# Designing a minibinder for the DNA mismatch endonuclease Vsr

The site considered here on Vsr, a DNA mismatch endonuclease from Pseudomonadota, poses a problem of mixed chemistry. Its largely helical surface interleaves leucine and methionine with amide, acidic and basic side chains, so a binder must cover nonpolar patches without stranding their polar neighbours.

The target sequence is: MADTVSKETRSRIMAAVRGRNTQPELSLRSYLHRAGFRYRLHDKKLPGRPDLVFPKYGAVIFVNGCFWHGHDCTRFSWPKTREAFWCEKILGNKNRDARNHMELLLAGWRVAIVWGCSLQGKTSLGIDTVASECVRWLGSTEQTLSIFGSGTRAGGR

The starting binder, 84 residues long, is: DDDVETIYYLVYALIRKFPNSPAFIKIIKSMDPDGKILKALKALMKSKELSPREKYIVSIIYNILEVVRKYFKKLLKKEEKKKR

A model of the two together, with the target as the first chain:
Amino acid sequence: MADTVSKETRSRIMAAVRGRNTQPELSLRSYLHRAGFRYRLHDKKLPGRPDLVFPKYGAVIFVNGCFWHGHDCTRFSWPKTREAFWCEKILGNKNRDARNHMELLLAGWRVAIVWGCSLQGKTSLGIDTVASECVRWLGSTEQTLSIFGSGTRAGGR
Amino acid sequence: DDDVETIYYLVYALIRKFPNSPAFIKIIKSMDPDGKILKALKALMKSKELSPREKYIVSIIYNILEVVRKYFKKLLKKEEKKKR
Repeated sequence: MADTVSKETRSRIMAAVRGRNTQPELSLRSYLHRAGFRYRLHDKKLPGRPDLVFPKYGAVIFVNGCFWHGHDCTRFSWPKTREAFWCEKILGNKNRDARNHMELLLAGWRVAIVWGCSLQGKTSLGIDTVASECVRWLGSTEQTLSIFGSGTRAGGR
Repeated sequence: DDDVETIYYLVYALIRKFPNSPAFIKIIKSMDPDGKILKALKALMKSKELSPREKYIVSIIYNILEVVRKYFKKLLKKEEKKKR
């Protein structure tokens, strides 16, 4: 684990990304709630336990940490130690994410992904910009949305 | 670039286009009817002899096959109940 950071630090990062109620998630939830939107949290019956579930809009929103989900942006780099372990872990997560999104779409849900790089660091778009785009999308008929930070490749690539 | 999201979305789009096509359903029903291919793929995903990238590719194939079979299995079940 002492990849580009210490093993202990990497483990804390993984736990924070995999845990519920991350700081970026809480910020988005608070904004949307104050804007009048009501949602369910981490519905265990839905593929991937989306962070926010909006039954009124037939929509779900995932708030993804860029490292754990392998987002091709400035906040992600492949670990230099234990490469096979981390490659297997992160690629497995990317595959699982994509499957979950497809299953949700097949079940009639619209799916949005808000990447951590849009809310944190020098690539941040700011909470107002991100939340406004989520509000716009919720009121639309668009099937998918992906919000990523400035200077990040389109579509997260 | 990892285009796994694109691959899954294309599969979703294809399913949306042909949910009731008799030819498409016939092909799906003939694919791995006893689940032997799925079992072989699952075992391959756990192999010590495959690289992480190879396992990743195999897992994408496994997931697509499994999701498609599960989705159409549900549709076929509903059709048979209506015919009783």

All structures and binding effects described here come from computation, not experiment. The binder presents helices 1 and 4 to the target. Each candidate is built on the incumbent, the best design so far, and compared with it.

## 1. Positions 5 and 12

Swapping E to K at position 5 and Y to S at position 12 likely disfavors complex formation. The binder's E5 lies against target A98 and hydrogen-bonds to H101, whereas lysine only grazes target I113. The binder's Y12 covers target M102, L105 and L106 and hydrogen-bonds to Q143, while serine reaches L105 alone. Uncovering that nonpolar patch is a plausible cost, though either swap could be responsible.

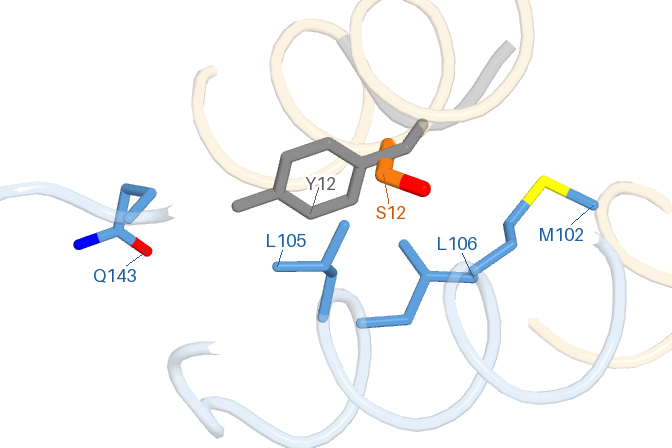
Y to S at binder position 12, with the old side chain in gray, the new one in orange and target M102, L105, L106 and Q143 in blue. Only one of the repeated predictions is pictured each time, with dashes for its possible hydrogen bonds; the text goes by what most predictions agree on, which may be fewer bonds.

## 2. Positions 5 and 56

After E to S at position 5 and Y to Q at position 56, predicted affinity is essentially unchanged. Serine gives up the hydrogen bond to target H101, and glutamine keeps the tyrosine's contact with target L91 but not with N95. Neither original side chain appears indispensable. The starting design remains the incumbent.

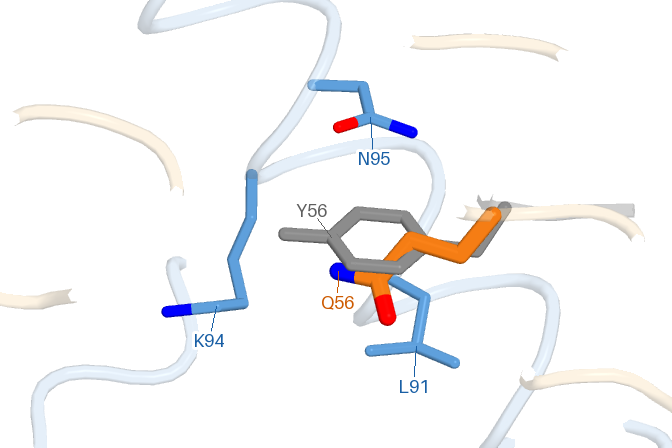
Y to Q at binder position 56, with target L91, K94 and N95.

## 3. Positions 1 and 56

With D to M at position 1 and Y to F at position 56, binding is expected to increase. The binder's D1 sits near the like charge of target D72, and methionine removes that pairing without making a lasting contact. Phenylalanine still rests on target L91 and N95. Relief of repulsion may contribute, but the swaps are not separated. Both pass into the new incumbent.

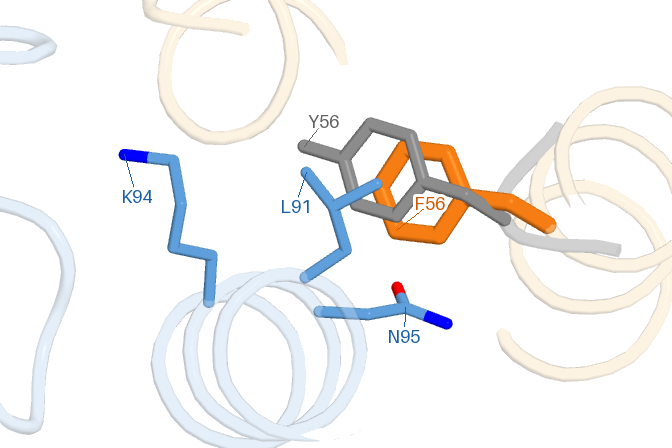
Y to F at binder position 56, with target L91, K94 and N95.

## 4. Positions 4 and 56

The candidate with V to I at position 4 and F to S at position 56 probably binds far worse. In the incumbent, V4 skims target K94, N95 and A98, and F56 covers L91 and N95. The candidate has no reliable placement on the target, so contacts cannot explain the loss or assign it to either swap.

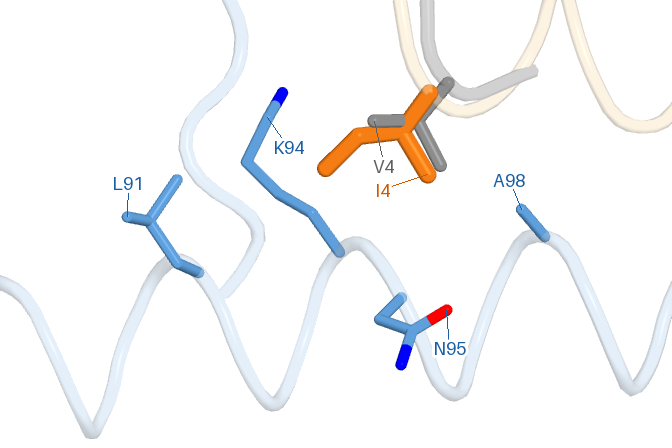
V to I at binder position 4, with target L91, K94, N95 and A98.

## 5. Positions 17 and 53

For K to Y at position 17 and R to E at position 53, the model predicts severely impaired binding. Neither original residue holds a steady contact, and the new glutamate only brushes target C87 and L91. Salt bridges even appear from binder K55 to target E88 and from binder K70 to target E103, so the contacts leave this result unexplained.

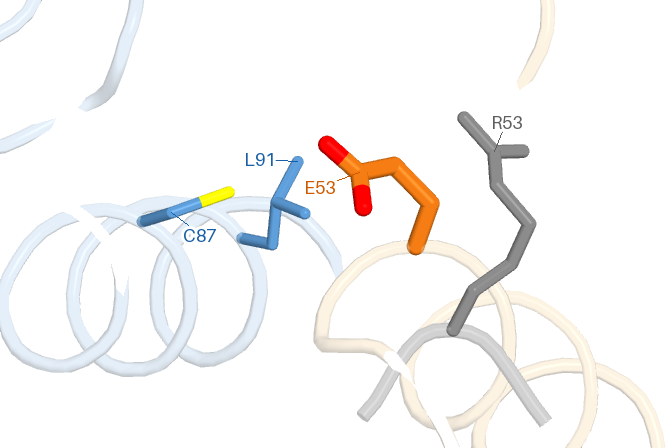
R to E at binder position 53, with target C87 and L91.

## 6. Positions 5 and 71

Swapping E to P at position 5 and Y to F at position 71 is predicted to destabilize the complex. Phenylalanine preserves the contact with target L106, while proline loses H101 and scarcely reaches A98. Since serine is tolerated in candidate 2, proline's backbone constraint on helix 1 is a likelier cause than the missing hydrogen bond, although position 71 may share the blame.

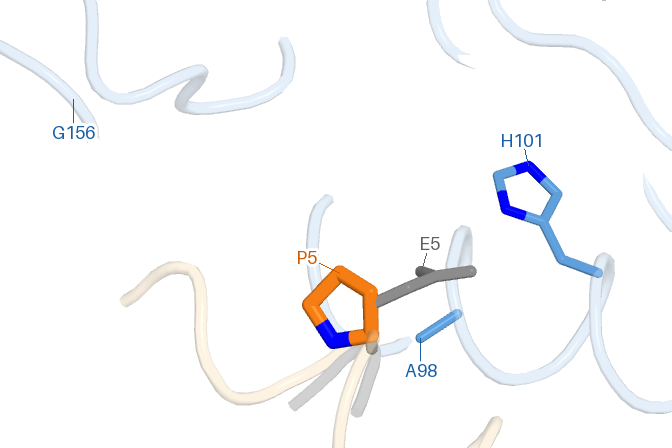
E to P at binder position 5, with target A98 and H101.

## 7. Positions 4 and 60

V to I at position 4 with I to M at position 60 likely leaves complex formation unaffected. Isoleucine at 4 settles against target K94, and methionine, like its predecessor, is only marginally in contact with target N95. Neither swap is retained, but I4 is evidently tolerable in this setting.

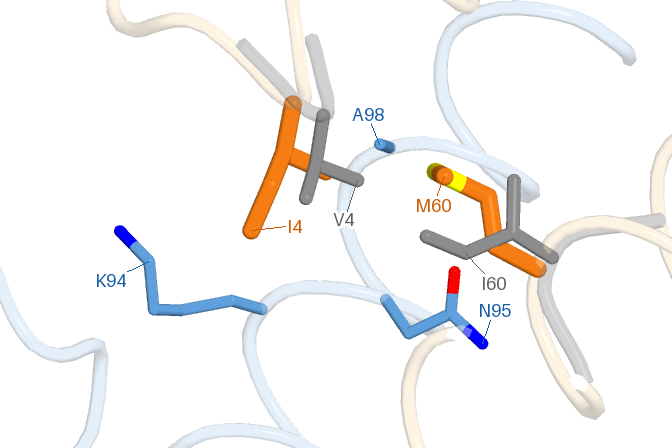
V to I at binder position 4 and I to M at position 60, with target K94, N95 and A98.

## 8. Positions 16, 56 and 60

After R to K at position 16, F to S at position 56 and I to M at position 60, predicted affinity improves. Position 16 loses a faint contact with target Q143, and position 60 remains peripheral. Serine keeps target L91 and forms hydrogen bonds to N95, including one involving backbone, while binder S59 gives up its own bond to N95.

A small hydroxyl suits an amide partner, yet S56 also occurs in candidate 4, so any benefit seems to depend on context. All three swaps enter the incumbent.

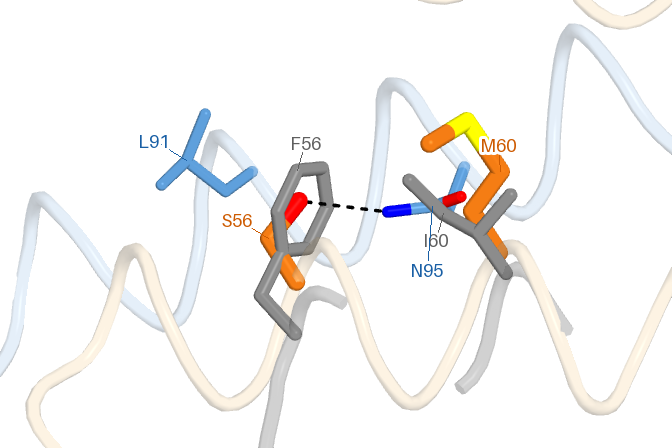
F to S at binder position 56 and I to M at position 60, with target L91 and N95.

## 9. Positions 4 and 66

With V to R at position 4 and E to K at position 66, binding is expected to fall sharply. Arginine adds contact with target K94 and a hydrogen bond to N95, but lysine forfeits the salt bridge to target R99. Hydrogen bonds from binder Y8 to target N95 and binder N63 to target R99 also vanish. Adding positive charge near two basic target residues plausibly disrupts this polar network.

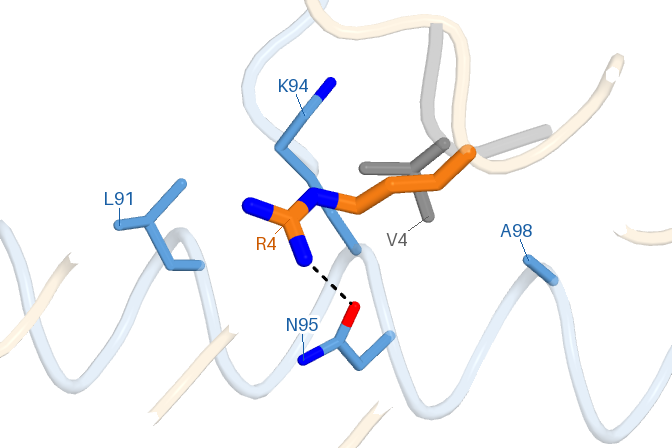
V to R at binder position 4, with target L91, K94, N95 and A98.

## 10. Positions 4 and 67

The candidate with V to Y at position 4 and V to N at position 67 probably binds much worse. The incumbent's V4 touches target N95, and its V67 nestles against target R99, M102 and E103. No dependable pose emerges, so crowding at 4 and misplaced polarity at 67 remain conjectures.

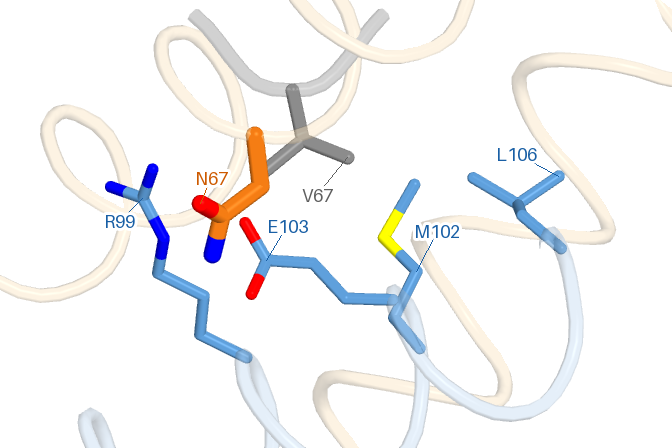
V to N at binder position 67, overlaid on the earlier design's pose, with target R99, M102, E103 and L106.

## 11. Positions 13 and 43

For A to E at position 13 and A to K at position 43, the model predicts essentially unaltered binding. Neither position, in helices 1 and 3 respectively, engages the target before or after, which probably explains why charges are tolerated. The incumbent stands.

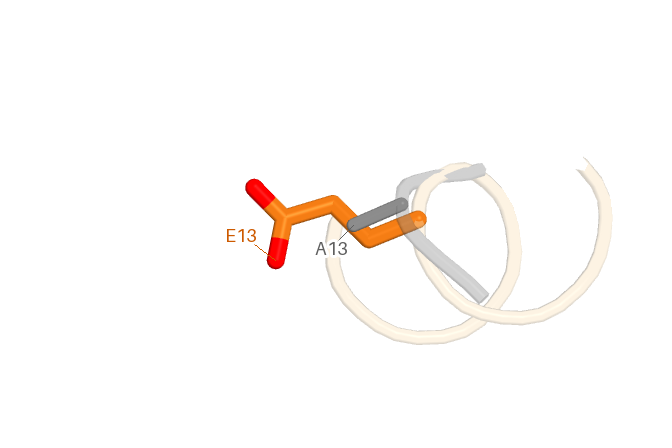
A to E at binder position 13, with no target residue near enough to draw.

## 12. Positions 4 and 59

Swapping V to I at position 4 and S to E at position 59 is predicted to stabilize the complex. Isoleucine extends the contact from target N95 to K94, and glutamate lies against N95, which serine hardly reaches. Fuller enclosure of that asparagine may outweigh the contacts lost between binder Y9 and target T144 and between binder Y12 and target Q143. Both swaps join the incumbent, with neither individually credited.

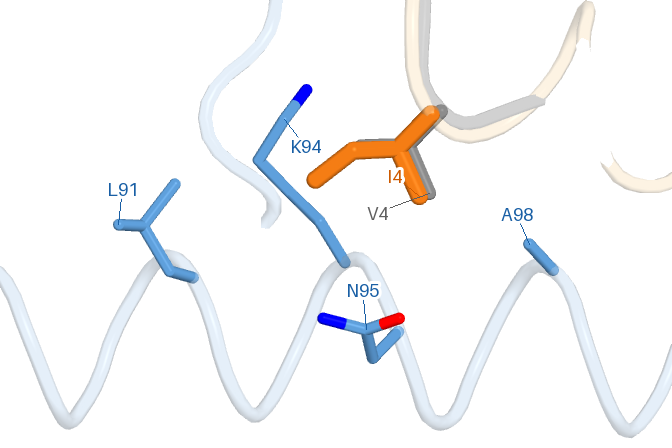
V to I at binder position 4, with target L91, K94, N95 and A98.

## 13. Positions 2 and 8

D to E at position 2 with Y to I at position 8 likely disfavors complex formation strongly. The binder's D2 forms a salt bridge with target K94 that glutamate does not keep. Its Y8 hydrogen-bonds to target N95 while covering A98, R99 and M102. Isoleucine retains A98 and M102 and gains H101, but loses N95 and R99, and neighbouring contacts shift. Tyrosine's pairing of ring and hydroxyl seems well matched here, though the lost salt bridge may also matter.

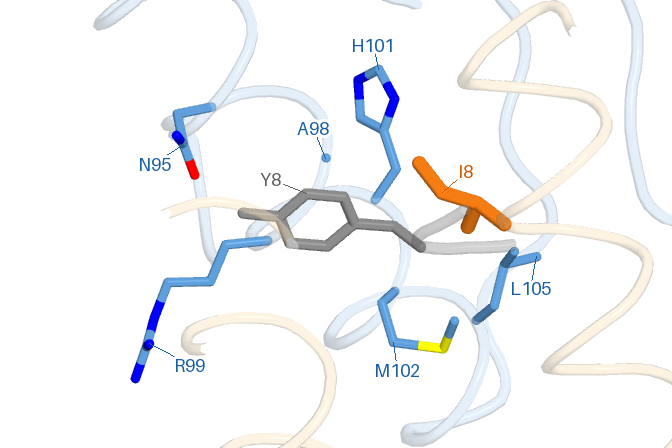
Y to I at binder position 8, with target N95, A98, R99, H101 and M102.

## 14. Positions 5 and 69

After E to Y at position 5 and R to K at position 69, predicted affinity is about the same. Tyrosine keeps contact with target A98 and H101 and hydrogen-bonds to D97 instead of H101, while position 69 stays out of contact. Binder Y9 gains contacts, but binder K70 loses its salt bridge to target E103, so the changes may cancel. The incumbent is kept.

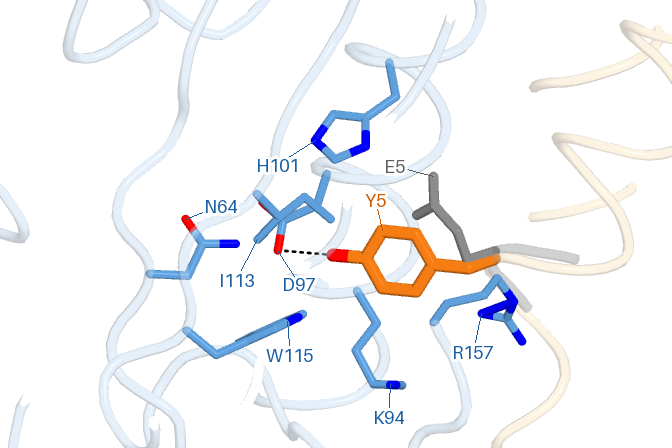
E to Y at binder position 5, with target K94, D97 and H101.

## 15. Positions 67 and 70

With V to E at position 67 and K to H at position 70, binding is expected to decrease greatly. The incumbent's V67 fits against target R99, M102 and E103, and its K70 pairs with E103. The candidate cannot be placed with confidence. Putting an acid beside E103 while removing that residue's positive partner is a reasonable, unconfirmed explanation.

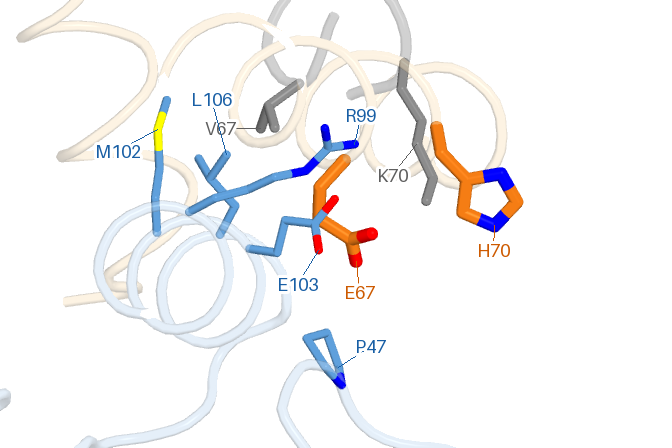
V to E at binder position 67 and K to H at position 70, overlaid on the earlier design's pose, with target R99, M102, E103 and L106.

## What the target asks of a binder

Candidate 12 is the best design overall, with a confidently modelled interface and far better predicted binding than the start. It carries M1, I4, K16, S56, E59 and M60.

Its sequence is: MDDIETIYYLVYALIKKFPNSPAFIKIIKSMDPDGKILKALKALMKSKELSPREKSIVEMIYNILEVVRKYFKKLLKKEEKKKR

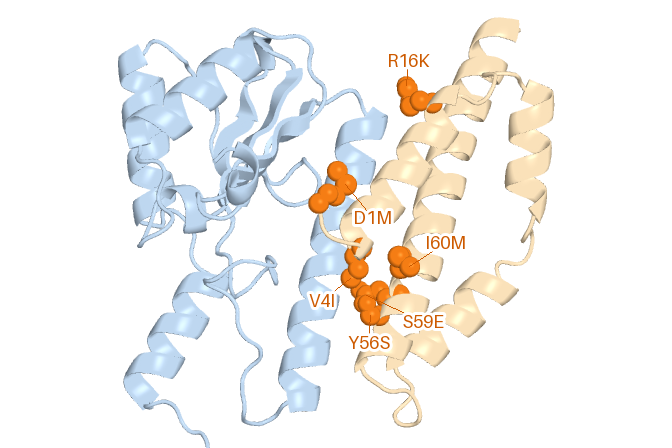
The final complex, with the target in pale blue, the binder in pale orange and side chains that differ from the start as orange spheres.

The predictions favor covering target M102, L105 and L106 with aromatic and aliphatic side chains, supplied by binder Y8, Y9, V11, Y12, I15, V67 and Y71. Around target N95 they favor a mixed lining: tyrosine at binder position 8, a moderate aliphatic residue at 4, and serine and glutamate at 56 and 59, although serine's success depends on its background. Complementary charges frame this core, with binder D2, K55, E66 and K70 meeting target K94, E88, R99 and E103 respectively.

Position 5 accepts serine or tyrosine, and positions 13 and 43 accept charge. The predictions discourage shrinking the tyrosines at 8 and 12, making 67 polar, reversing the charge at 66, placing arginine or tyrosine at 4 or lysine or proline at 5, and combining Y17 with E53. Because every swap is tested in company, these preferences are inferences from combinations.